Our target is an HTH marR-type domain-containing protein, from a family known for regulating transcription. The site we are looking at is a patch where helices meet short strands and their connecting loops, and the binder is an antibody Fv.

Here is the target sequence: MSYVTPLFLDLVRVETRLYNALSTHLRTEHGVTLGQFEFLEIIDRVADCRVLDIAREVAITVGAVSKAVDRLVTAGWCVRVAHPQDRRSSVLRLTPAGESVLASSRPTLEKELAALTTPIPAADLKRLATTLATLRTALEAADRGQPG

And here is the starting design: VH: DVQLQESGPSLVKPSQTLSLTCSVTGDLKKSEVLSWIRKFPGNRLEYMGYVIDVENAFYNPSLKSRISITRDTSKNQYYLDLNSVTTEDTATYYCANGKLDYWGQGTLVTVSA VL: DIVLTQSPATLSVTPGNSVSLSCRASQSVFSNLHWYQQKSHESPRLLIKYAKTLESGIPSRFSGSGSGTDFTLSINSVETEDFGMYFCQQGITQLFTFGGGTKLEIK

The predicted pose of the binder on its target:
Amino acid sequence: MSYVTPLFLDLVRVETRLYNALSTHLRTEHGVTLGQFEFLEIIDRVADCRVLDIAREVAITVGAVSKAVDRLVTAGWCVRVAHPQDRRSSVLRLTPAGESVLASSRPTLEKELAALTTPIPAADLKRLATTLATLRTALEAADRGQPG
Amino acid sequence: DVQLQESGPSLVKPSQTLSLTCSVTGDLKKSEVLSWIRKFPGNRLEYMGYVIDVENAFYNPSLKSRISITRDTSKNQYYLDLNSVTTEDTATYYCANGKLDYWGQGTLVTVSA
Amino acid sequence: DIVLTQSPATLSVTPGNSVSLSCRASQSVFSNLHWYQQKSHESPRLLIKYAKTLESGIPSRFSGSGSGTDFTLSINSVETEDFGMYFCQQGITQLFTFGGGTKLEIK
């Protein structure tokens, strides 16, 4: 398995470069970072979304998620509301402005990803997507890579 | 799809509180955020604010000391209260969802002695 | 507050001709700019969302363009049913604001 270490290092470098390019483009065109987009997307998709739900999906600490959510609240994109069944916890909801920035940003993200991946044949991208999904699922099922 | 309908008085005296109700039927998920908008004579539109659930509302700063937007989830109704009205509050009042793609038919409220 | 300035205030056109309506924002709203039509005694009707996306059921003679601070609504070959008020609206901040409107009327 001598190729696995170089594979991992390339994955890290690819992720970093894609992240930087996407985040710059989203900030320029929509005033939102890629990290903010990811959190807004999870809040929109997950019913009764809590900070813990984001932390599980992104595999970062609850504290880090909570700080990032506070910045979304300050931006006017998100609010914390009392959980209907457990008033000691809170649910995250998008504001109308948060819904708008998420909806306008999604097509830009998709277009820029298509542009950045153009050098790779579509068949190879599909195989890569399948392989990455298999690895992600295995890591999640084994509960590996928990933050701190 | 969701249906929104405004109801309330068409005439209010200066210094009183204007109170309107927005009744919601149909796809209630599309009305979880409810907005109020008004149109003045002369066709100027003003966003008044929204409510998300019982405890979270946003109000236009120009109205902040006078406005309250609330909801009653058991009745699928939303309420606008505007205190201390003047003739300058004469307008057609609309409720709409958060994205402003579903609007009520509007109700004209005249403030006059 | 983000101020939206629409021009012209009134636009007279003969049916069959094409027109363009302008909306300028006091600061960048990126692509978060929407267009509404309002006819007499009706509620506003969403035409274009996010600067250029046509709302479902809206005729293809309507189109939107622009980003940042300068936006245009175009109507190719105006029909008699198109006369009325047109408003732009920004949704980038919690305080949504509307333009002052353009009245499209028969020449």

Every structure and binding effect described here is predicted by computation, not measured. Binder residues are marked HC for the heavy chain or LC for the light chain, and numbering runs sequentially along each chain.

At the start, HC Val33, HC Tyr50 and LC Phe96 gather around target Pro96, while HC Ile52 and HC Asn56 reach the strands. LC Phe30 covers target Thr28 through Gly31, and LC Tyr50 lies against the helix bearing target Ser100. Each candidate is made from, and compared with, the best design so far, which we call the reference.

We begin with LC K52S, in CDR-L2, which is predicted to be tolerated, with no real gain. Neither lysine nor serine keeps steady contact with the target, so the lost charge probably has little to act on. The starting design remains the reference.

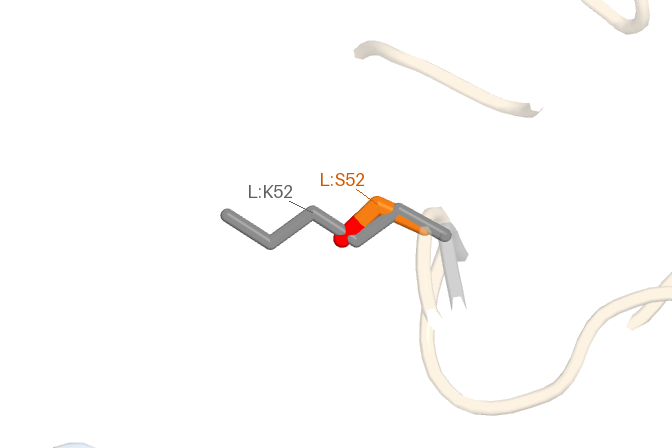
LC K52S has no target residue near enough to draw; close-ups show the old side chain in gray, the new in orange and target residues in blue. Dashes in these pictures mark polar contacts in a single prediction; the description keeps to bonds found in a majority of the models.

HC G98F, in CDR-H3, underperforms in silico and is dropped. The glycine only grazes target Pro96, and the phenylalanine cannot be placed with confidence. There may be no room for a ring, or the loop may need the backbone freedom of glycine.

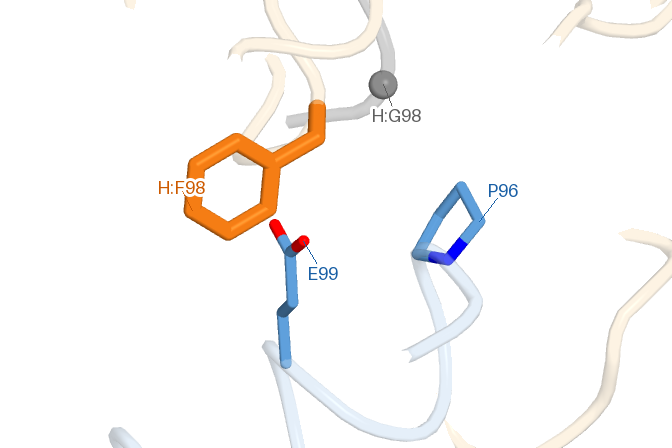
HC G98F is shown with target Pro96 and Glu99.

With LC I92V, in CDR-L3, predicted affinity is about the same. Isoleucine brushes target His30, Trp77 and Ala97, and the shorter valine brushes only the latter two. Trimming such a marginal contact seems to cost little, and the reference stays.

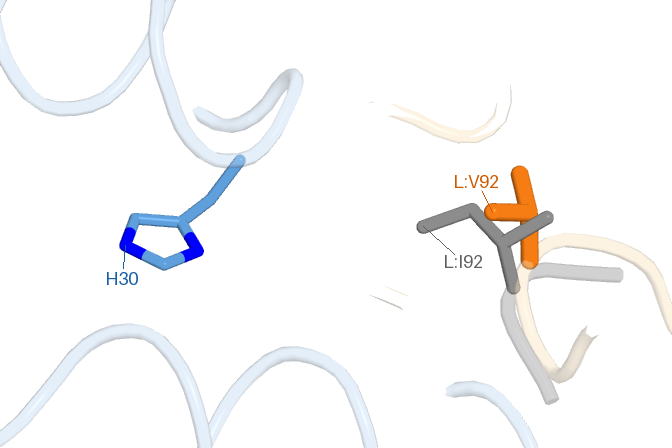
LC I92V is shown beside target His30.

Next comes HC K99N, in CDR-H3, and the modelled interface improves. Lysine hardly reaches target Glu99, despite their opposite charges. Asparagine rests against target Pro96 and hydrogen-bonds to target Ser100, which suggests that a short, neutral amide fits this spot better than a long, charged chain. This candidate becomes the reference.

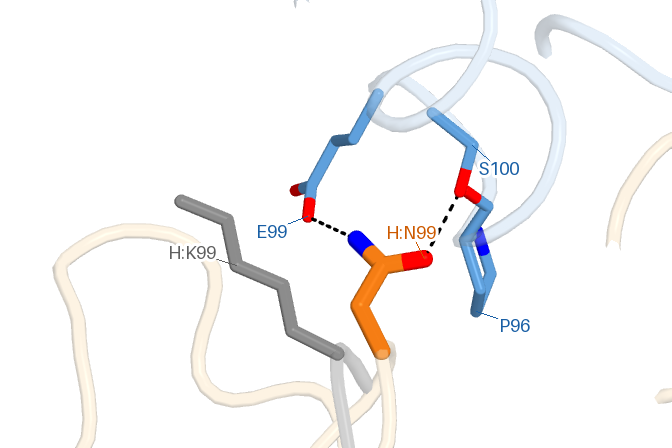
HC K99N appears with target Pro96, Glu99 and Ser100.

At the same position, HC N99D is predicted to weaken binding greatly. Where asparagine had packing and a hydrogen bond, aspartate has no reliable placement. The two are similar in shape, but aspartate lacks the amide's hydrogen-bond donor and brings a negative charge near target Glu99. Either could explain the loss, and we keep asparagine.

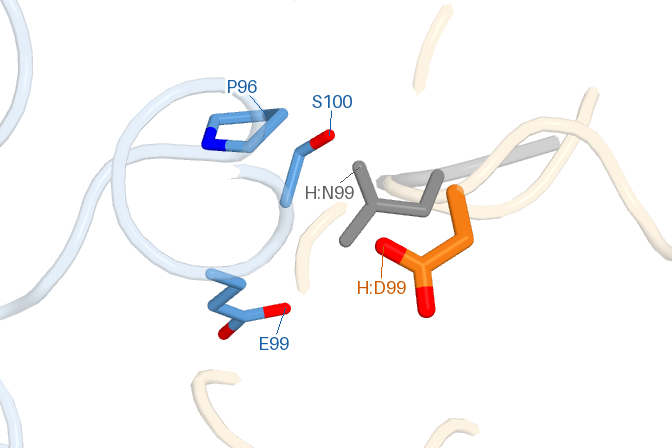
HC N99D appears with target Pro96, Glu99 and Ser100.

With HC G98I, the modelled interface deteriorates sharply. Isoleucine presses against target Pro96 and Glu99, where glycine made only a glancing contact with the proline. Contacts also appear elsewhere, including HC Asp53 with target Val81, so more contact does not guarantee a better design. Since both bulky replacements lose, the loop probably depends on the smallness or flexibility of glycine, which stays.

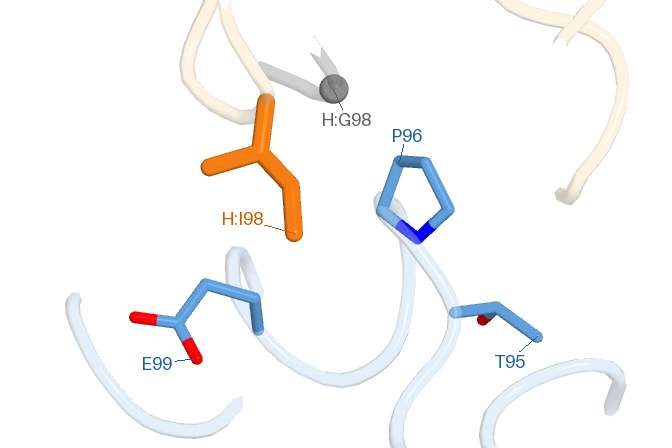
HC G98I is drawn with target Thr95, Pro96 and Glu99.

LC Y50S, in CDR-L2, performs on a par with the reference in silico and is not adopted. Tyrosine spans target Ser100, Ala103 and Ser104, while serine retains only Ser104. New contacts elsewhere, including a hydrogen bond from LC His34 to target Ser100, may make up for the missing ring.

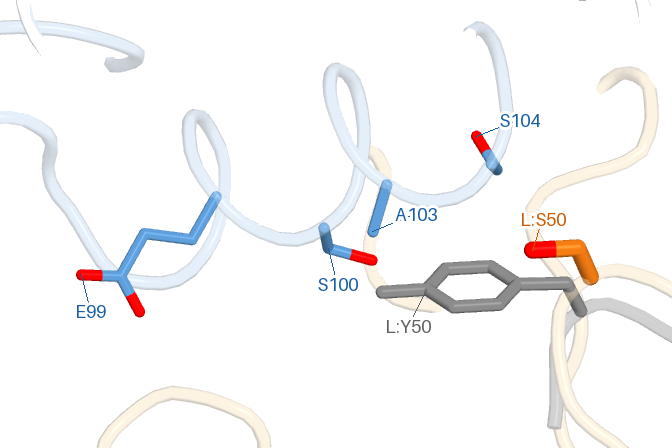
LC Y50S is shown with target Glu99, Ser100, Ala103 and Ser104.

Predicted affinity is lower for LC T93I, in CDR-L3, so threonine stays. Both side chains just skim target Ala97, and the candidate even gains a backbone hydrogen bond between LC Ser31 and target Glu29. The contacts do not explain this loss.

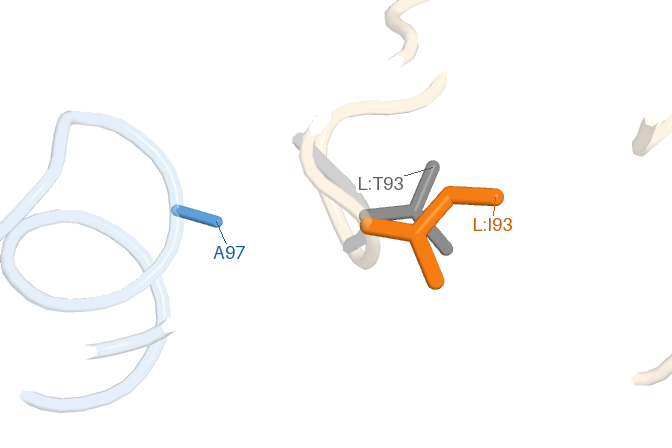
LC T93I is shown beside target Ala97.

LC Y50T is predicted to be tolerated, without displacing the reference. Like serine, threonine keeps only the contact with target Ser104, while others appear elsewhere, such as LC Phe96 against target Ala97. Together, the two replacements suggest that this tyrosine matters less than its broad footprint implies.

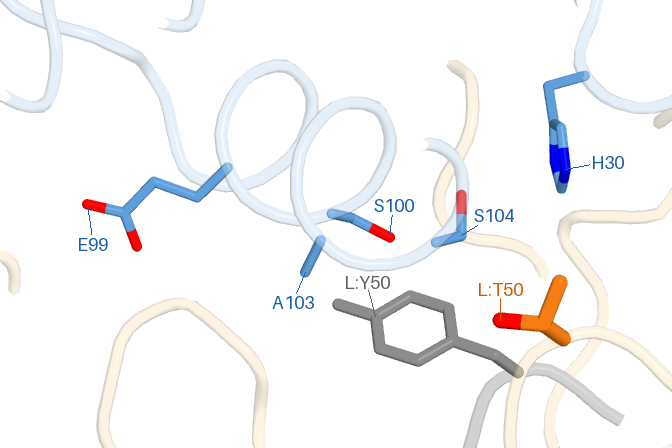
LC Y50T is drawn with target His30, Glu99, Ser100, Ala103 and Ser104.

In CDR-L1, LC F30D is predicted to be severely damaging. Phenylalanine lies across target Thr28, Glu29, His30 and Gly31, where a helix runs into a loop, whereas the position of aspartate is uncertain. The likely cost is the loss of a broad packing surface, perhaps compounded by repulsion from target Glu29. We keep the ring.

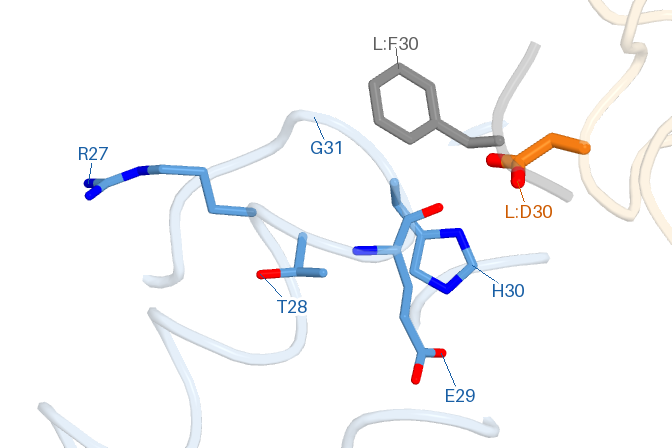
LC F30D is shown with target Arg27 through Gly31.

HC K29N, in CDR-H1, leaves predicted affinity essentially unchanged. Lysine has no stable partner on the target, and asparagine only brushes target Glu99. Meanwhile HC Asn56 shifts from target Val81 to Val79, apparently an even trade, and the reference holds.

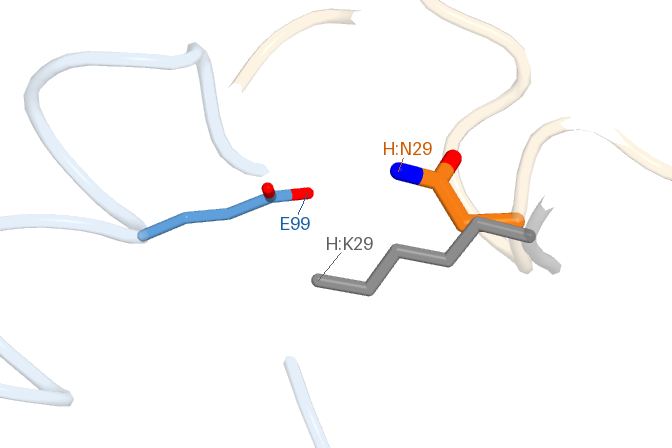
HC K29N appears beside target Glu99.

Back in CDR-L3, LC I92R outperforms the reference in silico. Isoleucine only grazes target Trp77 and Ala97. Arginine hydrogen-bonds to the backbone of target His30 and Gly31 and lies against target Trp77 and Val101, while its own backbone hydrogen-bonds to that tryptophan. Nearby, LC Asn32 gains hydrogen bonds to target Ser104 and the backbone of target Ser100, and LC Phe96 meets target Ala97.

Why might arginine help where valine makes no difference? Its long stem can pack against nonpolar groups, while its positive tip can donate hydrogen bonds to the carbonyls exposed at the end of a helix. Neither isoleucine nor valine offers that combination. The edit joins HC K99N in the new reference.

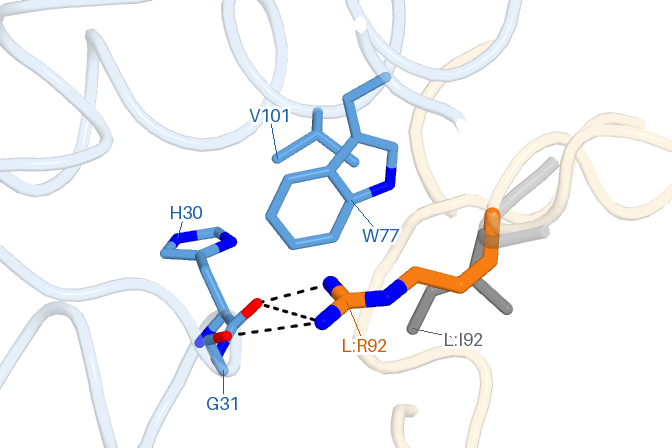
LC I92R is shown with target His30, Gly31, Trp77 and Val101.

One position along, LC G91S is predicted to strengthen binding. Glycine makes only faint contact with target Ala97 and Ser100, whereas serine hydrogen-bonds to Ser100. A small hydroxyl seems to supply a polar partner without crowding its neighbours. We carry this edit into the reference as well.

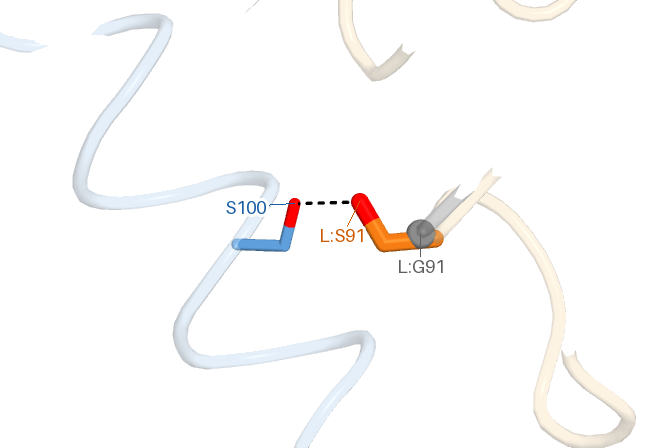
LC G91S is drawn beside target Ser100.

LC T93M is neutral in silico and is not taken up. Methionine, like threonine, scarcely meets target Ala97. The position appears peripheral, although the contacts leave open why methionine is tolerated and isoleucine is not.

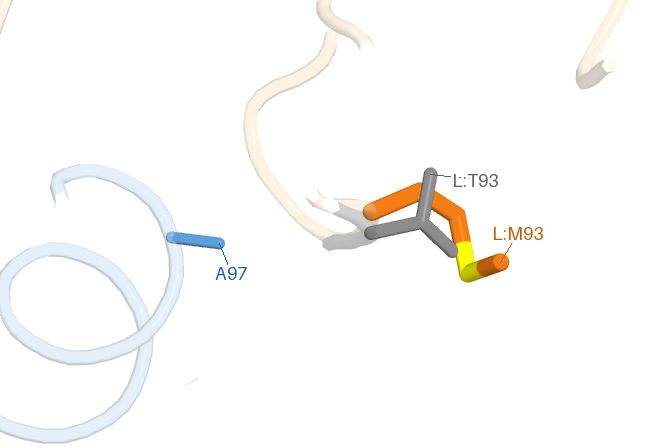
LC T93M is shown beside target Ala97.

With LC S31A, in CDR-L1, the modelled interface neither improves nor deteriorates appreciably. Both residues sit at the fringe of target Glu29, His30 and Ser104, so the hydroxyl probably contributes little. The reference keeps its serine.

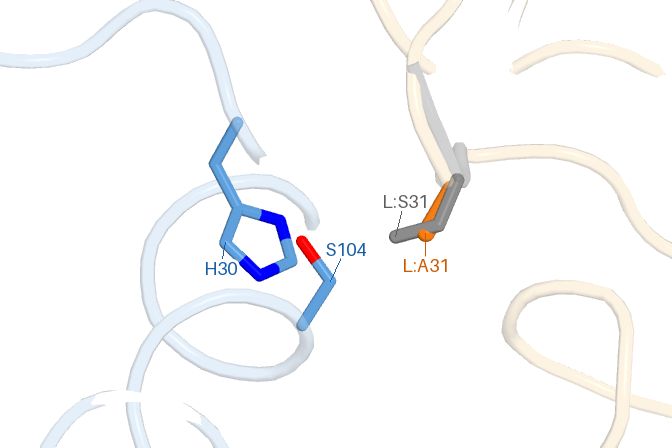
LC S31A appears with target His30 and Ser104.

LC S91H lowers predicted affinity and is set aside. Histidine preserves the hydrogen bond that serine makes to target Ser100 and adds packing against the same residue, so no lost contact accounts for the result. Perhaps the space suits something larger than glycine but is too tight for a ring.

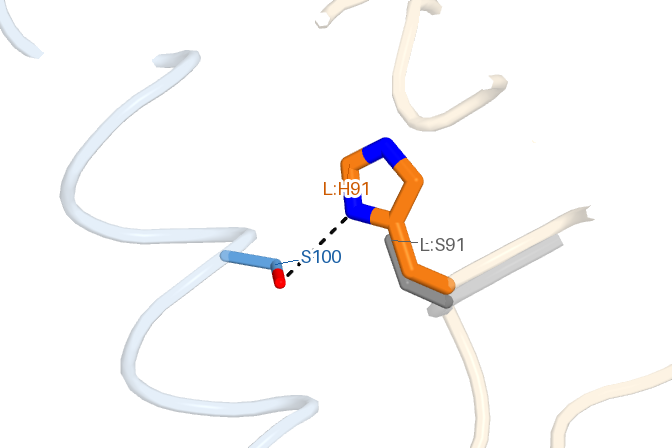
LC S91H is drawn beside target Ser100.

For HC E32Y, in CDR-H1, predicted affinity stays about level, and the reference is unchanged. Neither glutamate nor tyrosine engages the target steadily, which is probably why such a large change in chemistry has so little effect.

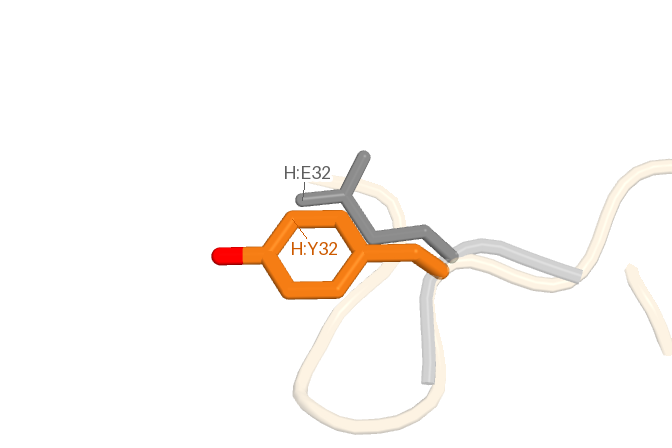
HC E32Y is shown with no target residue close enough to draw.

The best design overall therefore combines HC K99N, LC I92R and LC G91S. It far outperforms the starting design in silico, and its interface is predicted with confidence.

Here is its sequence: VH: DVQLQESGPSLVKPSQTLSLTCSVTGDLKKSEVLSWIRKFPGNRLEYMGYVIDVENAFYNPSLKSRISITRDTSKNQYYLDLNSVTTEDTATYYCANGNLDYWGQGTLVTVSA VL: DIVLTQSPATLSVTPGNSVSLSCRASQSVFSNLHWYQQKSHESPRLLIKYAKTLESGIPSRFSGSGSGTDFTLSINSVETEDFGMYFCQQSRTQLFTFGGGTKLEIK

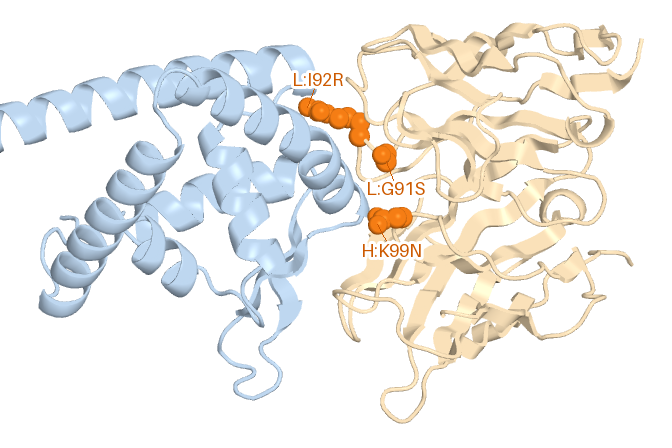
The whole final complex shows the target in pale blue and the binder in pale orange, with side chains that differ from the start as orange spheres.

So what does this target want from a binder? The predictions favor nonpolar packing with well-placed hydrogen bonds beside it. HC Val33, HC Tyr50 and LC Phe96 surround target Pro96, HC Ile52 rests on target Arg93 and Thr95, and salt bridges join HC Lys30 to target Asp44 and HC Glu55 to target Arg87. None of these binder positions is edited, so their individual importance is untested. The evidence is more direct at LC 30, where an aromatic ring over target Glu29 through Gly31 is strongly preferred to aspartate. LC 50, by contrast, accepts small polar side chains in place of its ring.

For hydrogen bonding, the predictions favor arginine at LC 92, reaching the backbone of target His30 and Gly31, and serine at LC 91, joining LC Asn32 at target Ser100. They also favor neutral asparagine at HC 99, although its contacts are not among the steady ones in the final model. They disfavor acidic side chains at LC 30 and HC 99, each near a target glutamate, along with bulky replacements for HC Gly98, histidine at LC 91 and isoleucine at LC 93.